# An antibody Fv against a carboxymuconolactone decarboxylase-like protein

A single arginine near the end of a helix stands out on this target, a carboxymuconolactone decarboxylase-like domain-containing protein. Both chains of the starting antibody reach toward it, surrounding it with acidic and aromatic side chains.

Target sequence: MNCQDIEKIGKIQSDRKTANEFYSKNSEVYRSFVSMERKTYSNGELEKRYKEMIAIGISIIINCESCLEWHIKEALRSGASEKQIIEAIEVGIEMGGGPATVSARFAMKVLKYYQQKA

Starting Fv sequence: VH: QVQLVESGGGVVRPGRSLRLSCAASGFTFSRYEMNWVRQAPGKGLEWVAYISGGSKLKYYRDSVKGRFTISRDDSKNTLYLQMNSLRTEDTAVYYCARFSYGGDDDEEDDYGLNVWGLGTTVTVSS VL: DIVMTQSPLSLSVTPGEPASISCRSSQSAGEGYFGDELDWYLQKPGHSPQLLIYLAFDRASGVPDRFSGSGSGTEYTLKISRVEAEDVGVYYCMQEDNFIFTFGQGTKLEIK

The two are predicted to dock like this:
């Protein structure tokens, strides 16, 4: 993958880190949301990797690149295979049609990014 | 009961190899990220390597990259560290440690390195 | 790369008195998505490390309420409101960032 792709993903990561620090210090509501998110993506009757893959499919539909970067990372971290993540993306494509394929292009770059880092 | 037990440590000369094992029990091993952390005699803790659930992501401290390989066999509930080209500065007690996201369905809702093994000693000397 | 600096490196405390250990990081721990990704660990003499405080503020299961964490950004503190004999050991802070884990150098706590 090229330098521009690596730089974009890095920017998404750094912007998230800066925003998390700011809002965690300044917003009780934000801290409550983060607490809720941690509970949402914990292992339960449905293991974390499957919840993250559900979130990937949703992220395809809403066209959220920062969400895709986050949830693909968390899916891999919790044990999802590349093939499983591709299937989650396919569900998003089927539900979202042509515009969802545009989001899927970025999701592919995120997968390649983490393959190269491994 | 949740437990990690390391084995495979020993005394070897520089340049040789060792393979460490960490046997896990009492939890669903495949759900959890695993780490190796070492401690040289009289020194502090030093992280060595990370592996994700399902082995998709692996990360190493710079001083061991290219020499050490972390791996896991989820069917055997076992974590491994293959250590090649050992150096005297690799002398340490090696711990395996379970990383948890917290918020799992039990009342022990801990994030971080929440389960540690007993350690296995590696001595590299000439 | 992250550098974690603990202060003091050694601490001698009379039983029943408070203790405070600080941890300074070259990189903010407040960047974590699930909270301040700064943990505290205790290694008792002859034992493996054990988790005390996670996400800067939360006590691990079974940890007494005399232990508490505070701080933000690049500086965090572990406090023990009343030190007991069983608290002897070496305390480490740890920060995780993008799958890289960094420990502080440790603070040895002893009883006077």

Every structure and effect described here is computed, not measured. Numbering runs sequentially along each chain instead of following an antibody scheme. Antibody residues are marked heavy or light, and all others belong to the target. Each variant is built on, and compared with, the best design so far, called the template.

## Around target R77 and the neighboring helices

Introducing heavy S52Q + light F34Y + light D97S greatly decreases predicted affinity. In the template, heavy S52 rests against target R77, light F34 lies among V34, R38 and W70, and light D97 forms a salt bridge with K17. The mutations lengthen the serine, add a hydroxyl to the ring and remove the charge. The variant cannot be placed reliably on the target, so the cause remains open.

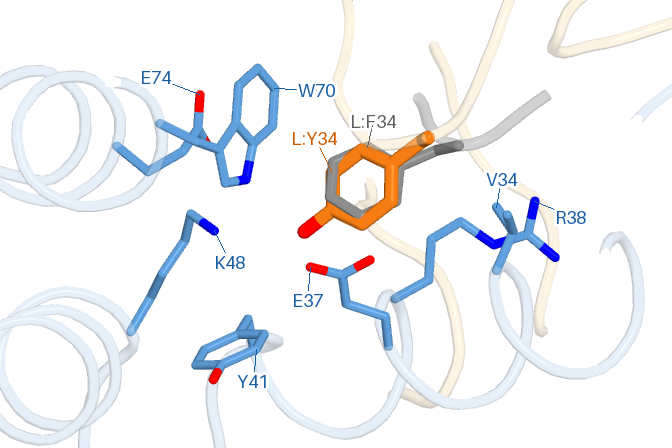
Light F34Y near target V34, R38 and W70, with the old side chain gray, the new one orange and target residues blue. Dashes in these pictures mark polar contacts in a single prediction; the text follows the consensus of the predictions, so the two can differ.

For binding, heavy E33Q + heavy L57Y + heavy F99E is predicted to be detrimental. Heavy E33 pairs with the charge of target R77, heavy L57 sits against L76 and Y114, and heavy F99 only grazes R77. Glutamine cannot keep that salt bridge, a plausible cost, but no dependable structure emerges and any of the mutations could be responsible.

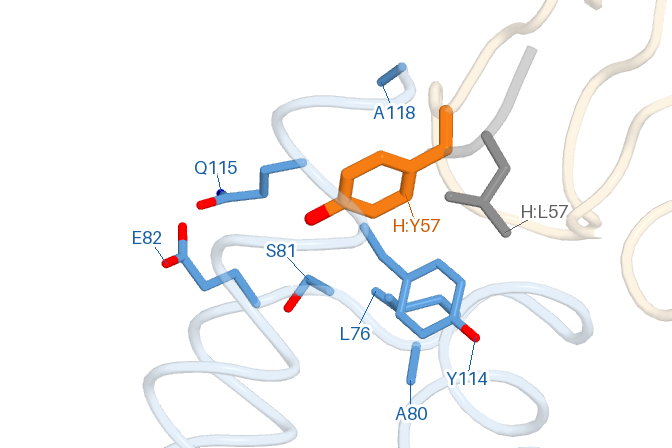
Heavy L57Y beside target L76, Y114 and A118.

The computed change in binding for heavy Y50Q + light Y33K + light Y54Q is a decrease. Heavy Y50 and light Y54 hardly reach the target, whereas light Y33 lies against R16 and W70 and hydrogen-bonds to target E37. Losing that ring is the natural suspect, although the variant's placement is too uncertain to confirm it.

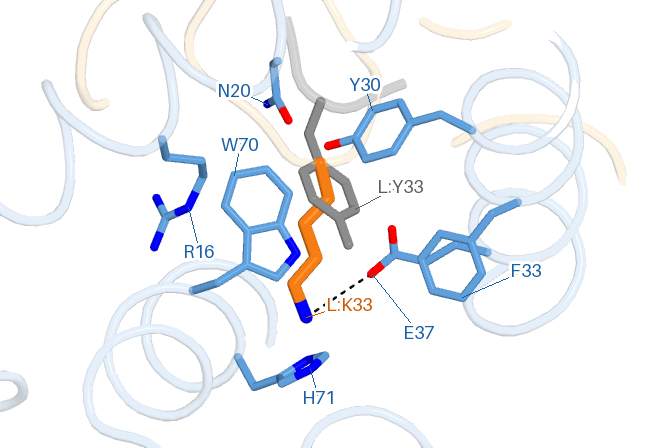
Light Y33K among target R16, E37 and W70.

One would expect heavy S52R + light G30H + light E31T to bind more weakly than the template. Light G30 starts with a backbone hydrogen bond to target E21, and light E31 leans on K17. An arginine at heavy 52 would bring bulk and positive charge next to R77, but there is no trustworthy complex in which to check this.

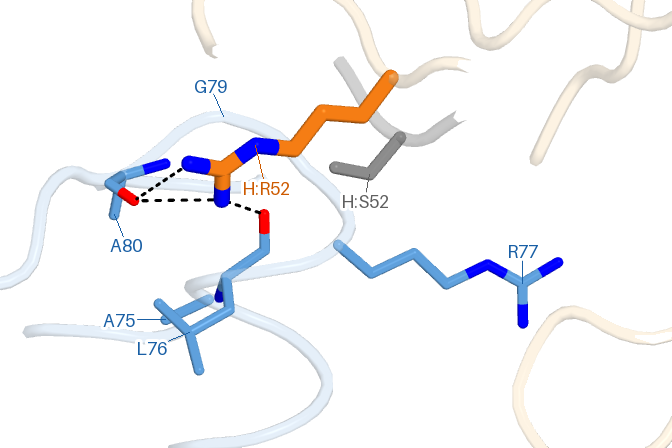
Heavy S52R near target L76, R77 and G79.

## The target loops at N43 and G79

The modelled interaction of heavy D105N + light G32T keeps about the strength of the template. Heavy N105 gives up the aspartate's backbone hydrogen bond with target N43, while light T32 only brushes N20 and W70. Elsewhere, some hydrogen bonds vanish and CDR-H2 gains packing. The starting design remains the template.

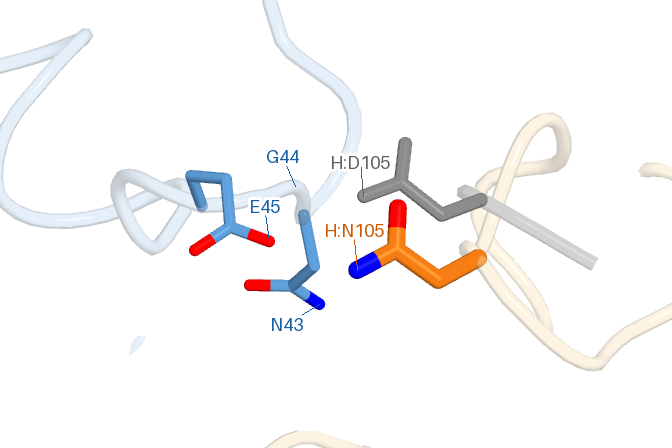
Heavy D105N beside target N43 and G44.

Introducing heavy G53A + heavy K56R greatly increases predicted affinity. Heavy A53 keeps the backbone hydrogen bond to target R77, loses the one to G79 and adds packing against S78. Heavy R56 retains the lysine's contacts with L76 and S81 and also hydrogen-bonds to the backbone of G79 and A80. Arginine's broad guanidinium group suits exposed loop carbonyls, which may explain the gain, though neither mutation is tested alone. Both enter the template.

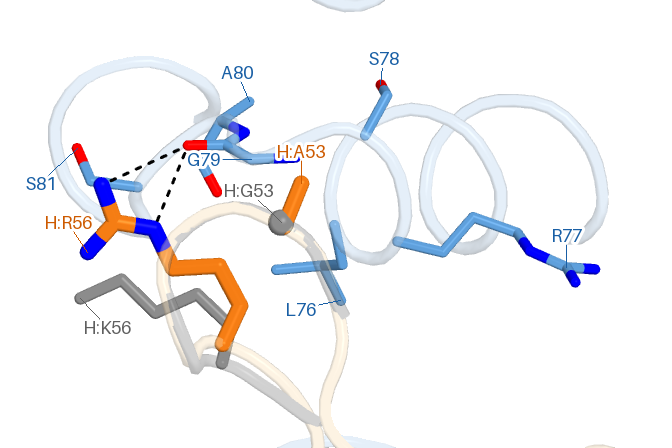
Heavy K56R and heavy G53A along the target stretch from L76 to S81.

## The helix at target E21 and the CDR-H2 contact

For binding, light E31N is predicted to be beneficial. The glutamate touches target K17 but also lies near the like charge of E21. Asparagine keeps the K17 contact, and its backbone hydrogen-bonds to N20. Relief of repulsion probably contributes, and the gain comes even though heavy D105 loses its contacts with N43 and G44. The mutation is carried forward.

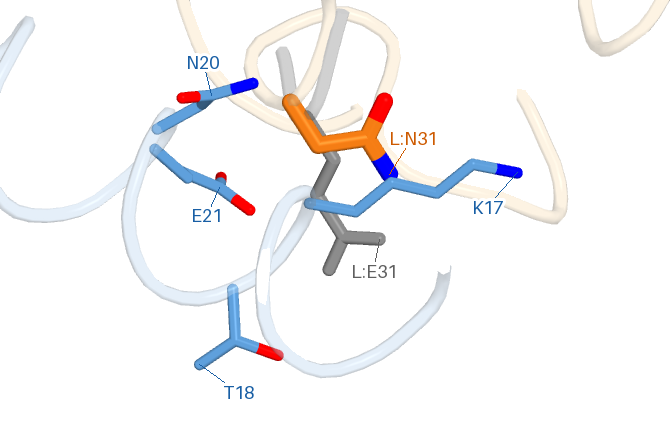
Light E31N near target K17, N20 and E21.

With heavy A53Y + light L55T, computed binding decreases. Heavy Y53 spreads over target R77, S78 and G79 but loses the alanine's backbone hydrogen bond to R77, suggesting that a large ring prevents a close backbone approach. Light T55 also lets go of a faint contact with R38, so the blame cannot be assigned firmly.

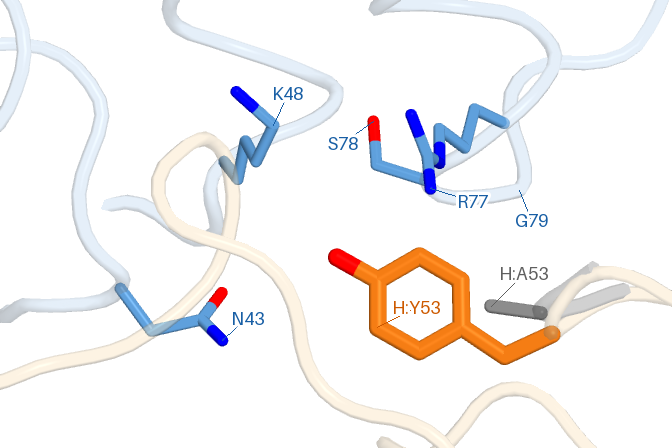
Heavy A53Y beside target R77, S78 and G79.

One would expect heavy S52K + heavy G54P + heavy L57V to bind far more weakly. In the template, these positions touch target R77, skim G79 and cover the L76 and Y114 patch, respectively. Lysine adds length and charge, proline restricts the backbone, and valine shortens the hydrophobic reach. Each could disturb CDR-H2, and no reliable arrangement is found to distinguish them.

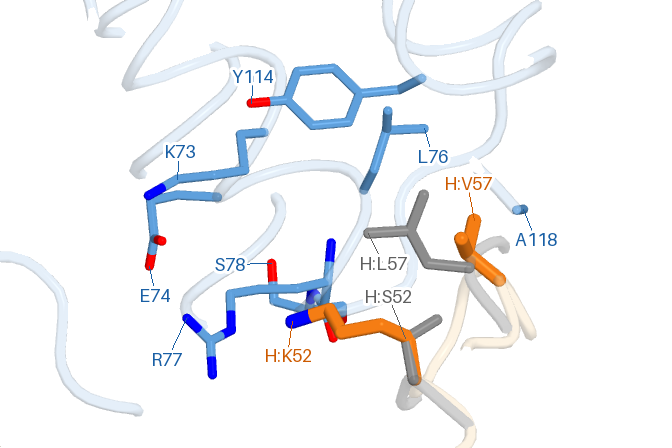
Heavy L57V and heavy S52K near target L76, R77 and Y114, with the variant laid onto the template's pose.

## The heavy loops between target N43 and R77

The modelled interaction of heavy D105F is about as strong as the template's. The aspartate now forms a salt bridge with target K39, which phenylalanine trades for a backbone hydrogen bond with N43 and packing against G44. The exchange appears to be even, and heavy D105 stays.

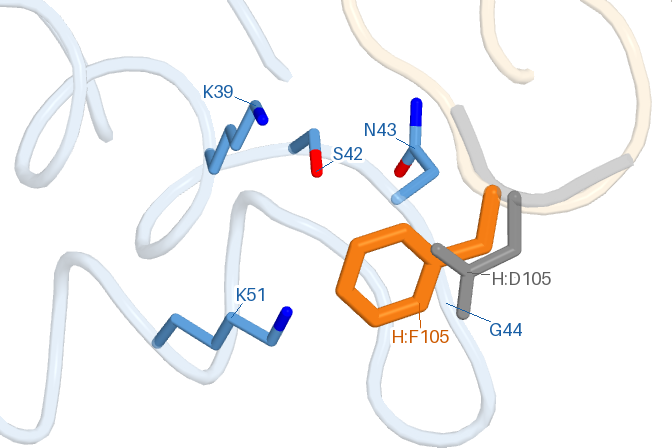
Heavy D105F near target K39, N43 and G44.

Introducing heavy S52F sharply decreases predicted affinity. The serine fits against target R77, whereas the phenylalanine variant has no well-defined binding mode. Here the loss belongs to one mutation. The variants carrying glutamine, arginine or lysine at this position also fare worse, so limited room is a reasonable inference across polar, charged and aromatic replacements.

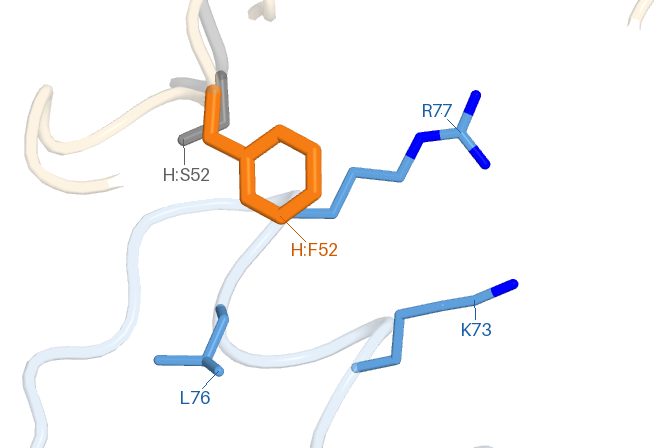
Heavy S52F beside target K73, L76 and R77.

For binding, heavy R31K + heavy D105T + light G30S is predicted to be roughly neutral. Heavy K31 still touches target E47 but lacks the arginine's salt bridge, heavy T105 loses the bridge to K39, and light S30 remains at the fringe near N20 and E21. These ion pairs may contribute little, as is common when water competes for the charges. The template is unchanged.

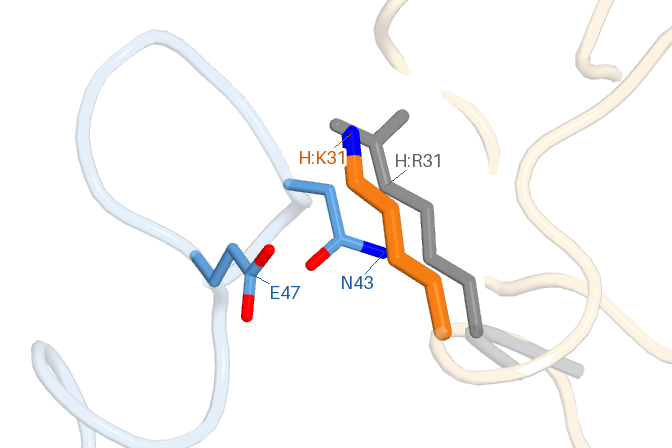
Heavy R31K near target N43 and E47.

The computed change in binding for heavy Y101S + light G30A + light E37K is a large increase. Heavy S101 stays against target R77 while giving up the tyrosine's contact with K48 and hydrogen bond to E74. Nearby, heavy G103 gains backbone hydrogen bonds with N43, perhaps because a smaller side chain lets CDR-H3 settle differently. Light A30 gains a backbone hydrogen bond to N20, where glycine made only glancing contact.

Other changes look unfavorable. Light K37 replaces a glutamate that had no steady contact and puts a positive charge near target R77. Light Y33 also loses its hydrogen bond to target E37, as does heavy R56 to A80. The contacts therefore explain the result only partly, and no single mutation earns the credit. All three join the template.

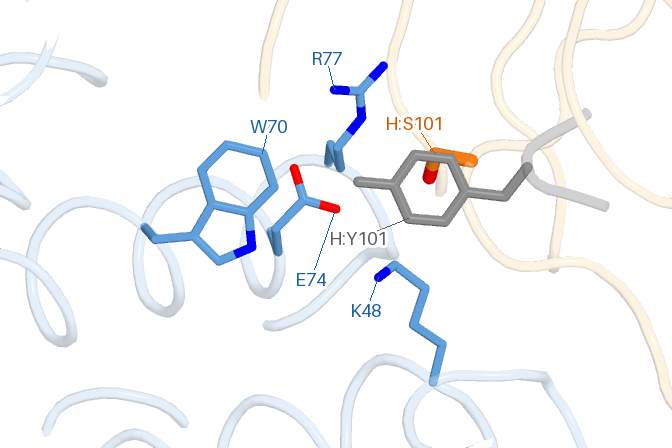
Heavy Y101S among target K48, E74 and R77.

One would expect heavy G103V + heavy D104G + light G35K to bind far more weakly. Heavy V103 touches target K48 but loses the glycine's backbone hydrogen bonds with N43, and heavy G104 scarcely reaches N43. Heavy D105 loses its bonds to S42 and N43, and heavy S101 leaves R77. Light K35 gains packing against V34 and a salt bridge with target E37, apparently too little to offset the loosening of CDR-H3. These mutations are not kept.

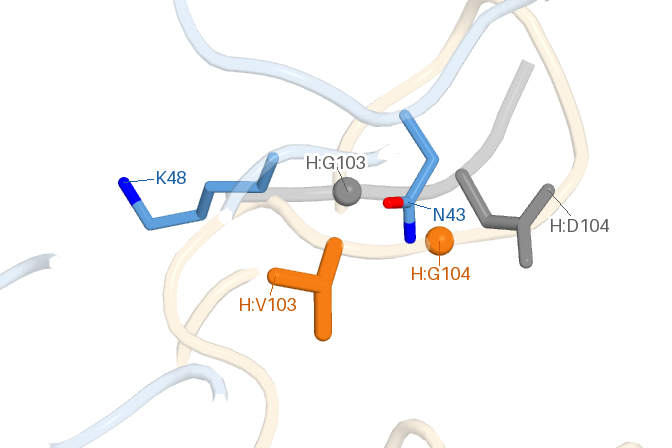
Heavy G103V and heavy D104G near target N43 and K48.

## The whole interface

The best design carries heavy G53A + heavy K56R + heavy Y101S + light G30A + light E31N + light E37K. It is predicted to bind far better than the start, with a confidently modelled interface.

Final Fv sequence: VH: QVQLVESGGGVVRPGRSLRLSCAASGFTFSRYEMNWVRQAPGKGLEWVAYISAGSRLKYYRDSVKGRFTISRDDSKNTLYLQMNSLRTEDTAVYYCARFSSGGDDDEEDDYGLNVWGLGTTVTVSS VL: DIVMTQSPLSLSVTPGEPASISCRSSQSAANGYFGDKLDWYLQKPGHSPQLLIYLAFDRASGVPDRFSGSGSGTEYTLKISRVEAEDVGVYYCMQEDNFIFTFGQGTKLEIK

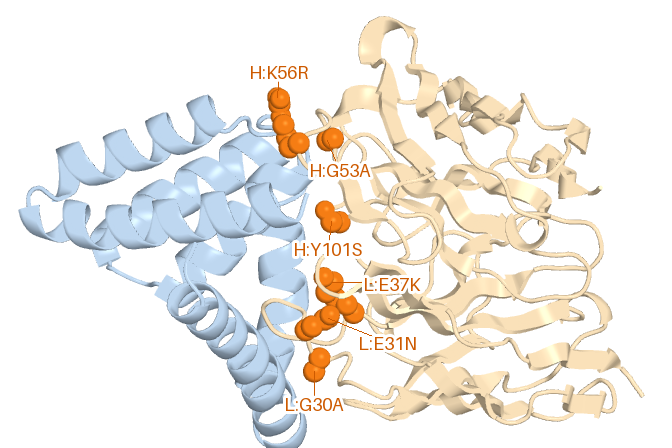
The final complex, with the target pale blue, the antibody pale orange and side chains that differ from the start shown as orange spheres.

The predictions favor a close fit around target R77, with small side chains at heavy 52, 53 and 101 and salt bridges from heavy E33 and light E96. Beside these, the favored design places an arginine at heavy 56 against the G79 loop and a leucine at heavy 57 over L76 and Y114. A glycine at heavy 103 presents its backbone to target N43, while heavy 105 tolerates quite different side chains.

On the light chain, the favored design keeps aromatic rings at light 33 and 34 against the target helices and an acid at light 97 for K17, with alanine at light 30 and neutral asparagine at light 31 by the N20 helix. Single mutations give the clearest predictions of what to avoid: bulk at heavy 52 and negative charge at light 31. Combined mutations also argue, less directly, against a large ring at heavy 53, removing the ring at light 33, and changes that pull the CDR-H3 backbone away from target N43.